Q: The target is exosporium protein C from Bacillaceae, possibly just one domain of it: MAQIVSYNASVPTNFNDSISRTVPTTQIILAEFGLTIPTIDTDVVLSGSVGLRSALGAPDVLFRVLRDSSVIASTISSPLAILEFRNIPLSFVDRNVTTVFHVYRLTAQLSTSSITTNATVVGPVSLIGNAIQD

The starting design is a 94-residue minibinder: SLSKAEAKEIAKEAWDALDEFFEKASGKELSEEEKRYVEEIRSAYEKLKAKRPEYEDNPEELIEEFKENIAPLIQEYRRFLRAEKFLKKLKSNQ

The two are predicted to dock like this:
Amino acid sequence: MAQIVSYNASVPTNFNDSISRTVPTTQIILAEFGLTIPTIDTDVVLSGSVGLRSALGAPDVLFRVLRDSSVIASTISSPLAILEFRNIPLSFVDRNVTTVFHVYRLTAQLSTSSITTNATVVGPVSLIGNAIQD
Amino acid sequence: SLSKAEAKEIAKEAWDALDEFFEKASGKELSEEEKRYVEEIRSAYEKLKAKRPEYEDNPEELIEEFKENIAPLIQEYRRFLRAEKFLKKLKSNQ
């Protein structure tokens, strides 16, 4: 029987249009938390969301999840129309995570350098981790 | 439909994005044709900026003006840049 053996989350905001963070071509951290891993044979189920809008349209936003210094997941947003709001759902499993303690980070960056595109994180923003031993 | 508060937030986002666009453009070496695109966008932006006080109670109208008068110019510039990049790739691969 699977059991949750640890939990943490980073939730800067639960609401759309509640923040304004420009996405640059370099990496920025949107959310981060520490997670204790008390047992071996543990997977971490990660979930969350990022609310995104583009005034100029057509951005390619690269999202990554890091455990410590290692990238364990990534996704690229679909192009947005002018001033379109889009919530990007996140769901990943980080398998066989070692004991004791790790830091999870959700990051964003523009994957291409064009002055004619942009992206702004407007909320919600969350990253949630459940450590599960089965 | 948008509430007035939501429309004000979106309008602010559009203004900030245009300010950033011009800042980035000023930091690049632009071709003469690129300069023409940027100046056309700037002219449209300045016209809209001059009307900003008139939209204080009607932020949805400001958003529509942005979509009608500025966004298409940005889309044209983006299309030009994509076409130029494609042609450069074809020439370098010959």

Where do they meet?

A: The structures and binding changes here all come from computation, not measurement. The binder's first helix lies against the target's Arg53, Leu56, Leu83, Ile115 and Thr120. Its third helix shares part of that surface and also reaches the target's Ala58, Ile82 and Thr116.

Q: Suppose the binder takes the mutations leucine 18 to methionine and isoleucine 74 to serine. Is that an upgrade?

A: No, a large predicted downgrade. The binder's Ile74 rests against the target's Leu56 and Thr116, while Leu18 only grazes Leu56. The variant cannot be placed reliably on the target. A small, polar serine may give up useful hydrophobic packing, though the methionine could also contribute.

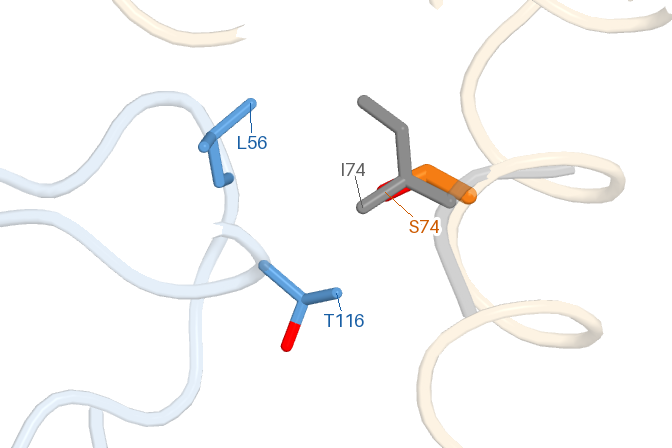
Isoleucine 74 to serine, overlaid on the earlier pose, with the old side chain gray, the new one orange and the target's Leu56 and Thr116 blue. The close-ups each come from a single predicted structure, whose polar contacts are dashed; the text counts only contacts that most of the models share.

Q: What do arginine 78 to leucine and leucine 81 to methionine do to the starting design?

A: Predicted binding becomes much weaker. The binder's Arg78 hydrogen-bonds to the target backbone at Leu56 and Thr116 and lies against Ala58, whereas Leu81 just brushes Thr116. No dependable complex emerges, plausibly because a leucine side chain cannot form those bonds.

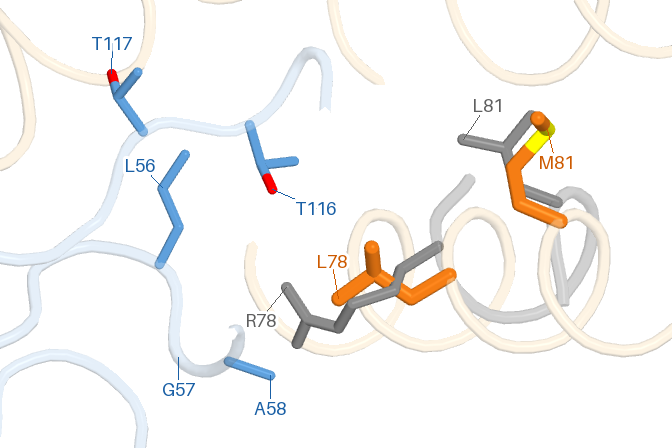
Arginine 78 to leucine and leucine 81 to methionine, beside the target's Leu56, Ala58 and Thr116.

Q: Are glutamate 13 to lysine and leucine 18 to threonine beneficial, detrimental or neutral?

A: Strongly detrimental, by prediction. The binder's Glu13 forms a salt bridge with the target's Arg53, so lysine probably turns attraction into repulsion. Threonine also shortens a side chain that only just reaches the target's Leu56. The new contacts are too uncertain to describe.

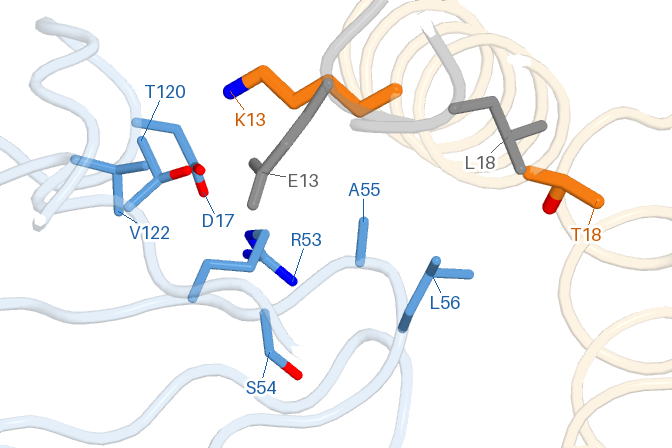
Glutamate 13 to lysine and leucine 18 to threonine, near the target's Arg53, Leu56 and Thr120.

Q: How would you rate glutamate 9 to glutamine with phenylalanine 66 to tyrosine?

A: Beneficial, the predictions say. The binder's Glu9 has no stable partner, but neutral Gln9 settles against the target's acidic Asp17. Tyr66 keeps the phenylalanine's contacts with the target's Ile82 and Leu83, and adds packing and a backbone hydrogen bond at Ala55, a bond its hydroxyl makes possible. Either mutation could explain the gain, which comes although the binder's Glu13 loses packing against Arg53 and nears the like-charged Asp17. Both carry forward in the best design so far.

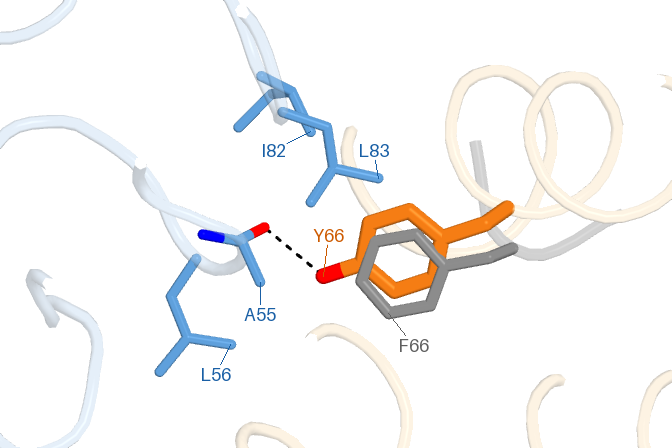
Phenylalanine 66 to tyrosine, with the target's Ala55, Ile82 and Leu83.

Q: Does adding alanine 14 to glutamine and arginine 82 to methionine improve on that?

A: No, it is a predicted regression. The binder's Gln14 touches the target's Leu83 as alanine does, and Met82 gives up a faint contact with Ala58. Elsewhere, the binder's Ile10 leaves Leu83 and its Tyr66 leaves Ile82. Those losses may outweigh gains such as a hydrogen bond from Gln9 to the target's Ile19 backbone.

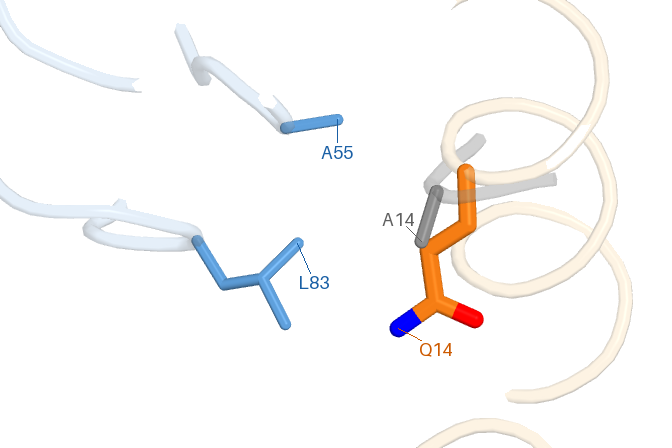
Alanine 14 to glutamine, next to the target's Ala55 and Leu83.

Q: Suppose the mutations are instead glutamate 13 to phenylalanine and lysine 24 to arginine. An upgrade?

A: No, a computed downgrade. The binder's Phe13 spreads across the target's Arg53, Ser54, Ala55, Leu83, Thr120 and Val122. Arg24 keeps lysine's contact with the target's Ile115 and adds a backbone hydrogen bond. However, the salt bridge disappears, and the binder's Gln9 and Ala17 come away from Asp17 and Leu56. Broader packing seems not to repay those losses.

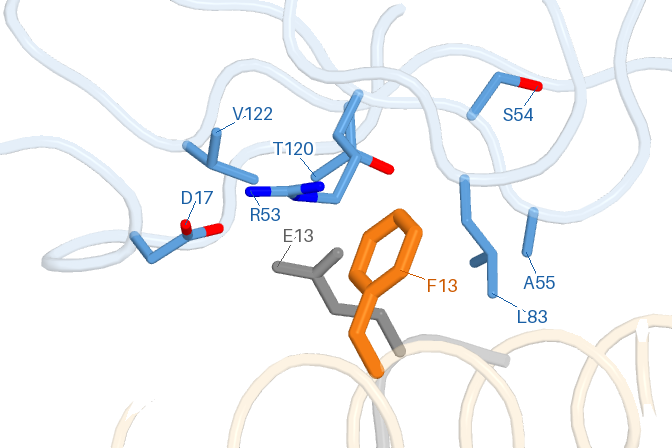
Glutamate 13 to phenylalanine, among the target's Arg53, Leu83, Thr120 and Val122.

Q: What follows from lysine 67 to arginine and leucine 81 to phenylalanine?

A: Binding is expected to become far weaker. In the best design so far, Lys67 only skims the target's Ile82 and Leu83, and Leu81 skims Thr116. The variant has no trustworthy placement, and such light contacts do not explain why.

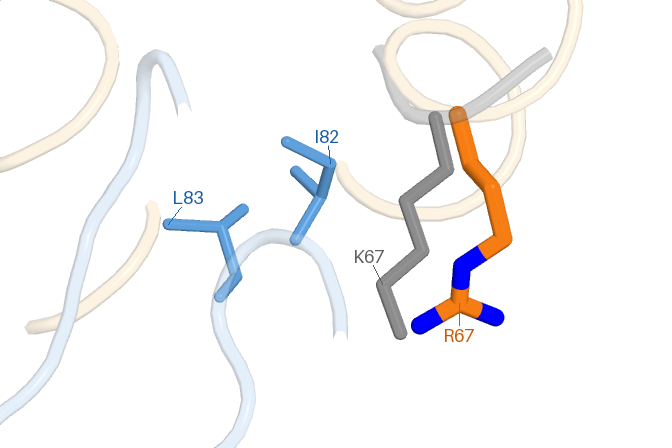
Lysine 67 to arginine, overlaid on the earlier pose by the target's Ile82 and Leu83.

Q: Which label fits isoleucine 10 to glutamate with arginine 78 to glutamine?

A: Detrimental, as modelled. The binder's Glu10 stays against the target's Arg53 but lacks isoleucine's hydrophobic contact with Leu83. Gln78 preserves the hydrogen bonds to the target's Leu56 and Thr116, yet no longer reaches Ala58. The binder's Tyr66 also loses its packing against Ala55, so a looser fit is a reasonable explanation.

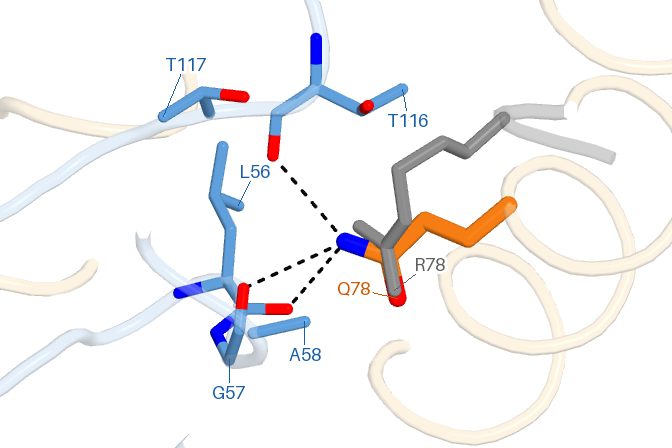
Arginine 78 to glutamine, facing the target's Leu56, Ala58 and Thr116.

Q: How do you rate alanine 14 to isoleucine with glutamine 75 to glutamate?

A: Beneficial, according to the predictions. The binder's Ile14 offers the target's Leu83 a larger hydrophobic side chain than alanine, and Glu75 leans on Ile82, where glutamine has no lasting contact. The binder's Gln9 and Arg78 gain hydrogen bonds to the target backbone at Ile19 and Gly57, respectively, although Tyr66 leaves Ile82. A closer fit may be responsible, but neither mutation can be credited alone. Both join the best design so far.

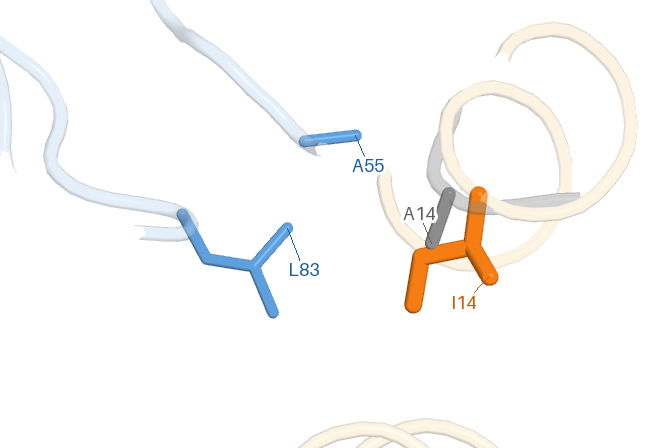
Alanine 14 to isoleucine, next to the target's Ala55 and Leu83.

Q: Do glutamine 9 to arginine and isoleucine 14 to tryptophan improve that design?

A: No, a large regression is predicted. The binder's Arg9 bonds to the target backbone at Asp17 instead of Ile19, and Trp14 still meets Leu83. Despite some new packing, the binder's Tyr66 no longer rests against Ala55 and its Arg78 loses the Gly57 bond. The bulkier residues may shift how the helices sit.

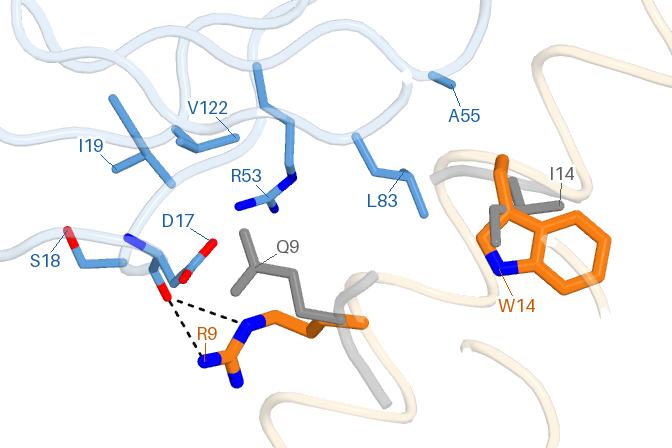
Glutamine 9 to arginine and isoleucine 14 to tryptophan, with the target's Asp17, Ile19 and Leu83.

Q: Would lysine 67 to tyrosine with arginine 78 to histidine be an upgrade?

A: No, a steep predicted downgrade. The binder's Lys67 now lies against the target's Leu83, and Arg78 bonds to the backbone of Leu56, Gly57 and Thr116. Histidine is probably too short to reproduce that network, though the variant yields no reliable arrangement to check.

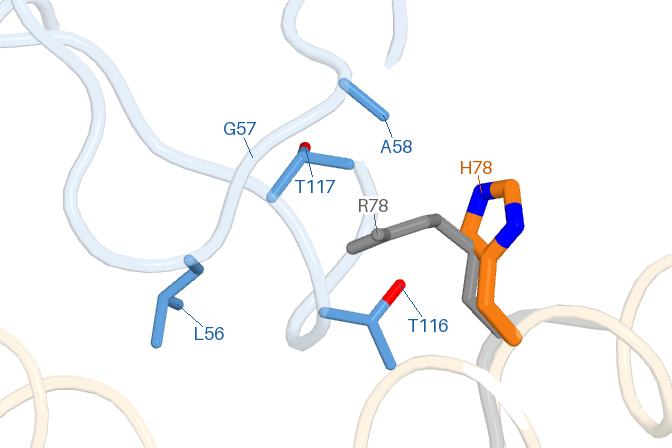
Arginine 78 to histidine, overlaid on the earlier pose by the target's Leu56, Gly57 and Thr116.

Q: What consequence do isoleucine 14 to methionine and alanine 25 to proline have?

A: Computed binding becomes much weaker. The binder's Ile14 sits against the target's Leu83, and Ala25 grazes Ile115. Where the variant sits is unclear. Proline may disrupt the first helix, and flexible methionine may fit less snugly than isoleucine.

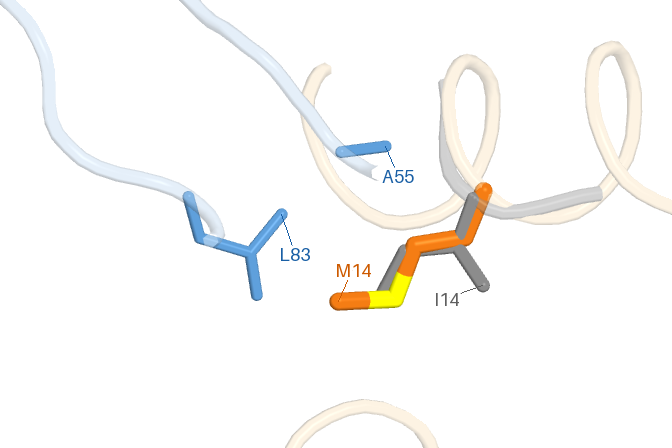
Isoleucine 14 to methionine, overlaid on the earlier pose by the target's Ala55 and Leu83.

Q: How would you label isoleucine 14 to glutamate with isoleucine 74 to glutamine?

A: Severely detrimental, by prediction. These binder isoleucines cover the target's Leu83 and Leu56, respectively. No convincing complex results, perhaps because burying charged or polar groups against leucines costs them their favorable contact with water.

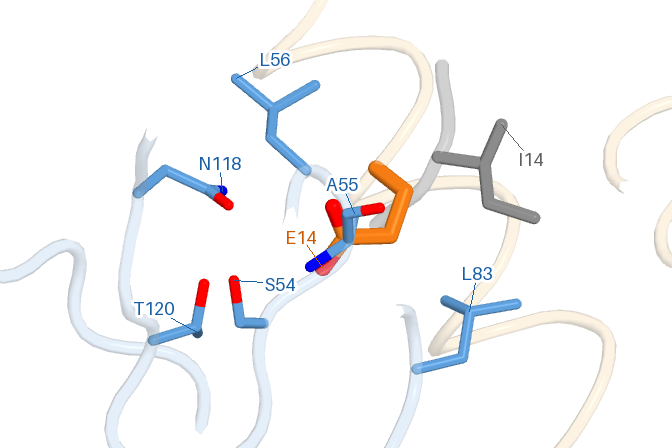
Isoleucine 14 to glutamate, overlaid on the earlier pose near the target's Ala55, Leu56 and Leu83.

Q: What is your rating for phenylalanine 21 to leucine with tyrosine 66 to valine?

A: Very harmful, as modelled. The binder's Leu21 retains contact with the target's Ile115 and adds Leu56 and Thr116. Val66, however, loses tyrosine's packing against the target's Ala55 and Leu83, along with its hydrogen bond. That looks the likelier cause.

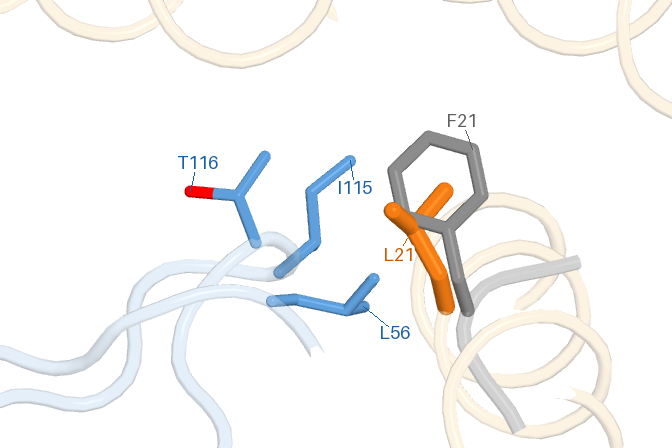
Phenylalanine 21 to leucine, beside the target's Leu56, Ile115 and Thr116.

Q: Is alanine 25 to glycine with arginine 82 to methionine an improvement?

A: No, a large computed regression. The binder's Gly25 brushes the target's Ile115 just as alanine does, and Met82 loses only a marginal touch on Ala58. The contacts do not account for the drop, although glycine can destabilize a helix.

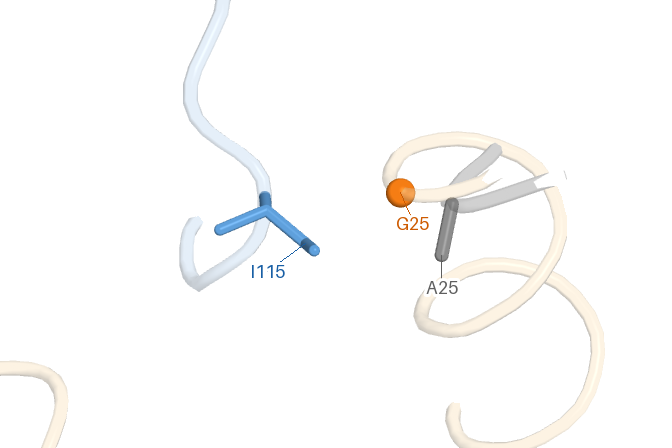
Alanine 25 to glycine, near the target's Ile115.

Q: Suppose the mutations are lysine 24 to leucine and arginine 78 to tyrosine. An upgrade?

A: No, a large predicted downgrade. The binder's Leu24 maintains contact with the target's Ile115. Tyr78 still hydrogen-bonds to the target's Leu56 and Thr116, but lacks arginine's Gly57 bond and Ala58 contact, and the binder's Tyr66 loses packing against Ala55. A rigid ring may follow these loops less well than arginine does.

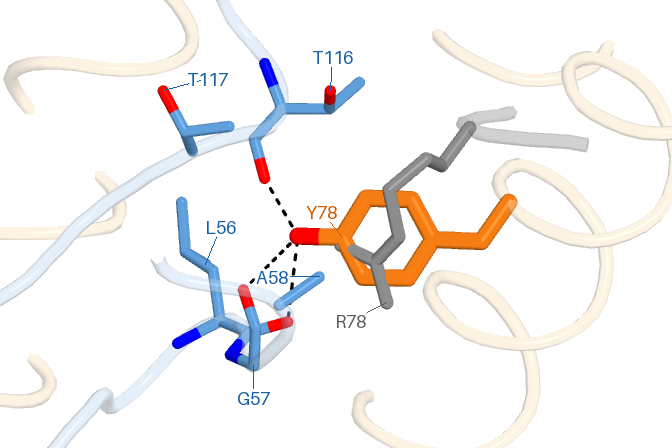
Arginine 78 to tyrosine, facing the target's Leu56, Gly57, Ala58 and Thr116.

Q: Which design is best overall?

A: The one combining glutamate 9 to glutamine, alanine 14 to isoleucine, phenylalanine 66 to tyrosine and glutamine 75 to glutamate. Its predicted binding is far better than the starting design's, and its interface is modelled with confidence.

Its sequence is: SLSKAEAKQIAKEIWDALDEFFEKASGKELSEEEKRYVEEIRSAYEKLKAKRPEYEDNPEELIEEYKENIAPLIEEYRRFLRAEKFLKKLKSNQ

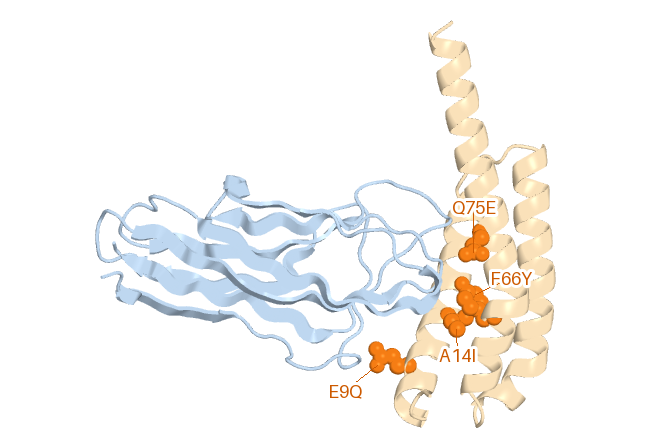
The final complex, with the target pale blue, the binder pale orange and the side chains that differ from the start as orange spheres.

Q: What does this target want from a binder?

A: The mutations all come in pairs, so lessons about single positions are inferences. The predictions favor hydrophobic cover: the binder's Ile10 and Ile14 on the target's Leu83, Ala17 and Ile74 on Leu56, and Phe21 and Tyr77 on Ile115. The binder's Ala71 and Glu75 lie against Ile82.

They also favor particular polar groups on the binder: a neutral amide at position 9 beside the target's Asp17 and Ile19, an acid at 13 for Arg53, a hydroxyl-bearing ring at 66 for Ala55, and arginine at 78 for the backbone of Leu56, Gly57 and Thr116.

They disfavor designs that replace the binder's Glu13 or Arg78, shrink Tyr66, put polar residues at 10, 14 or 74, or bring proline or glycine into the helix at 25. More bulk is no guarantee either, since the designs with tryptophan or methionine at 14 fare far worse than the one with isoleucine.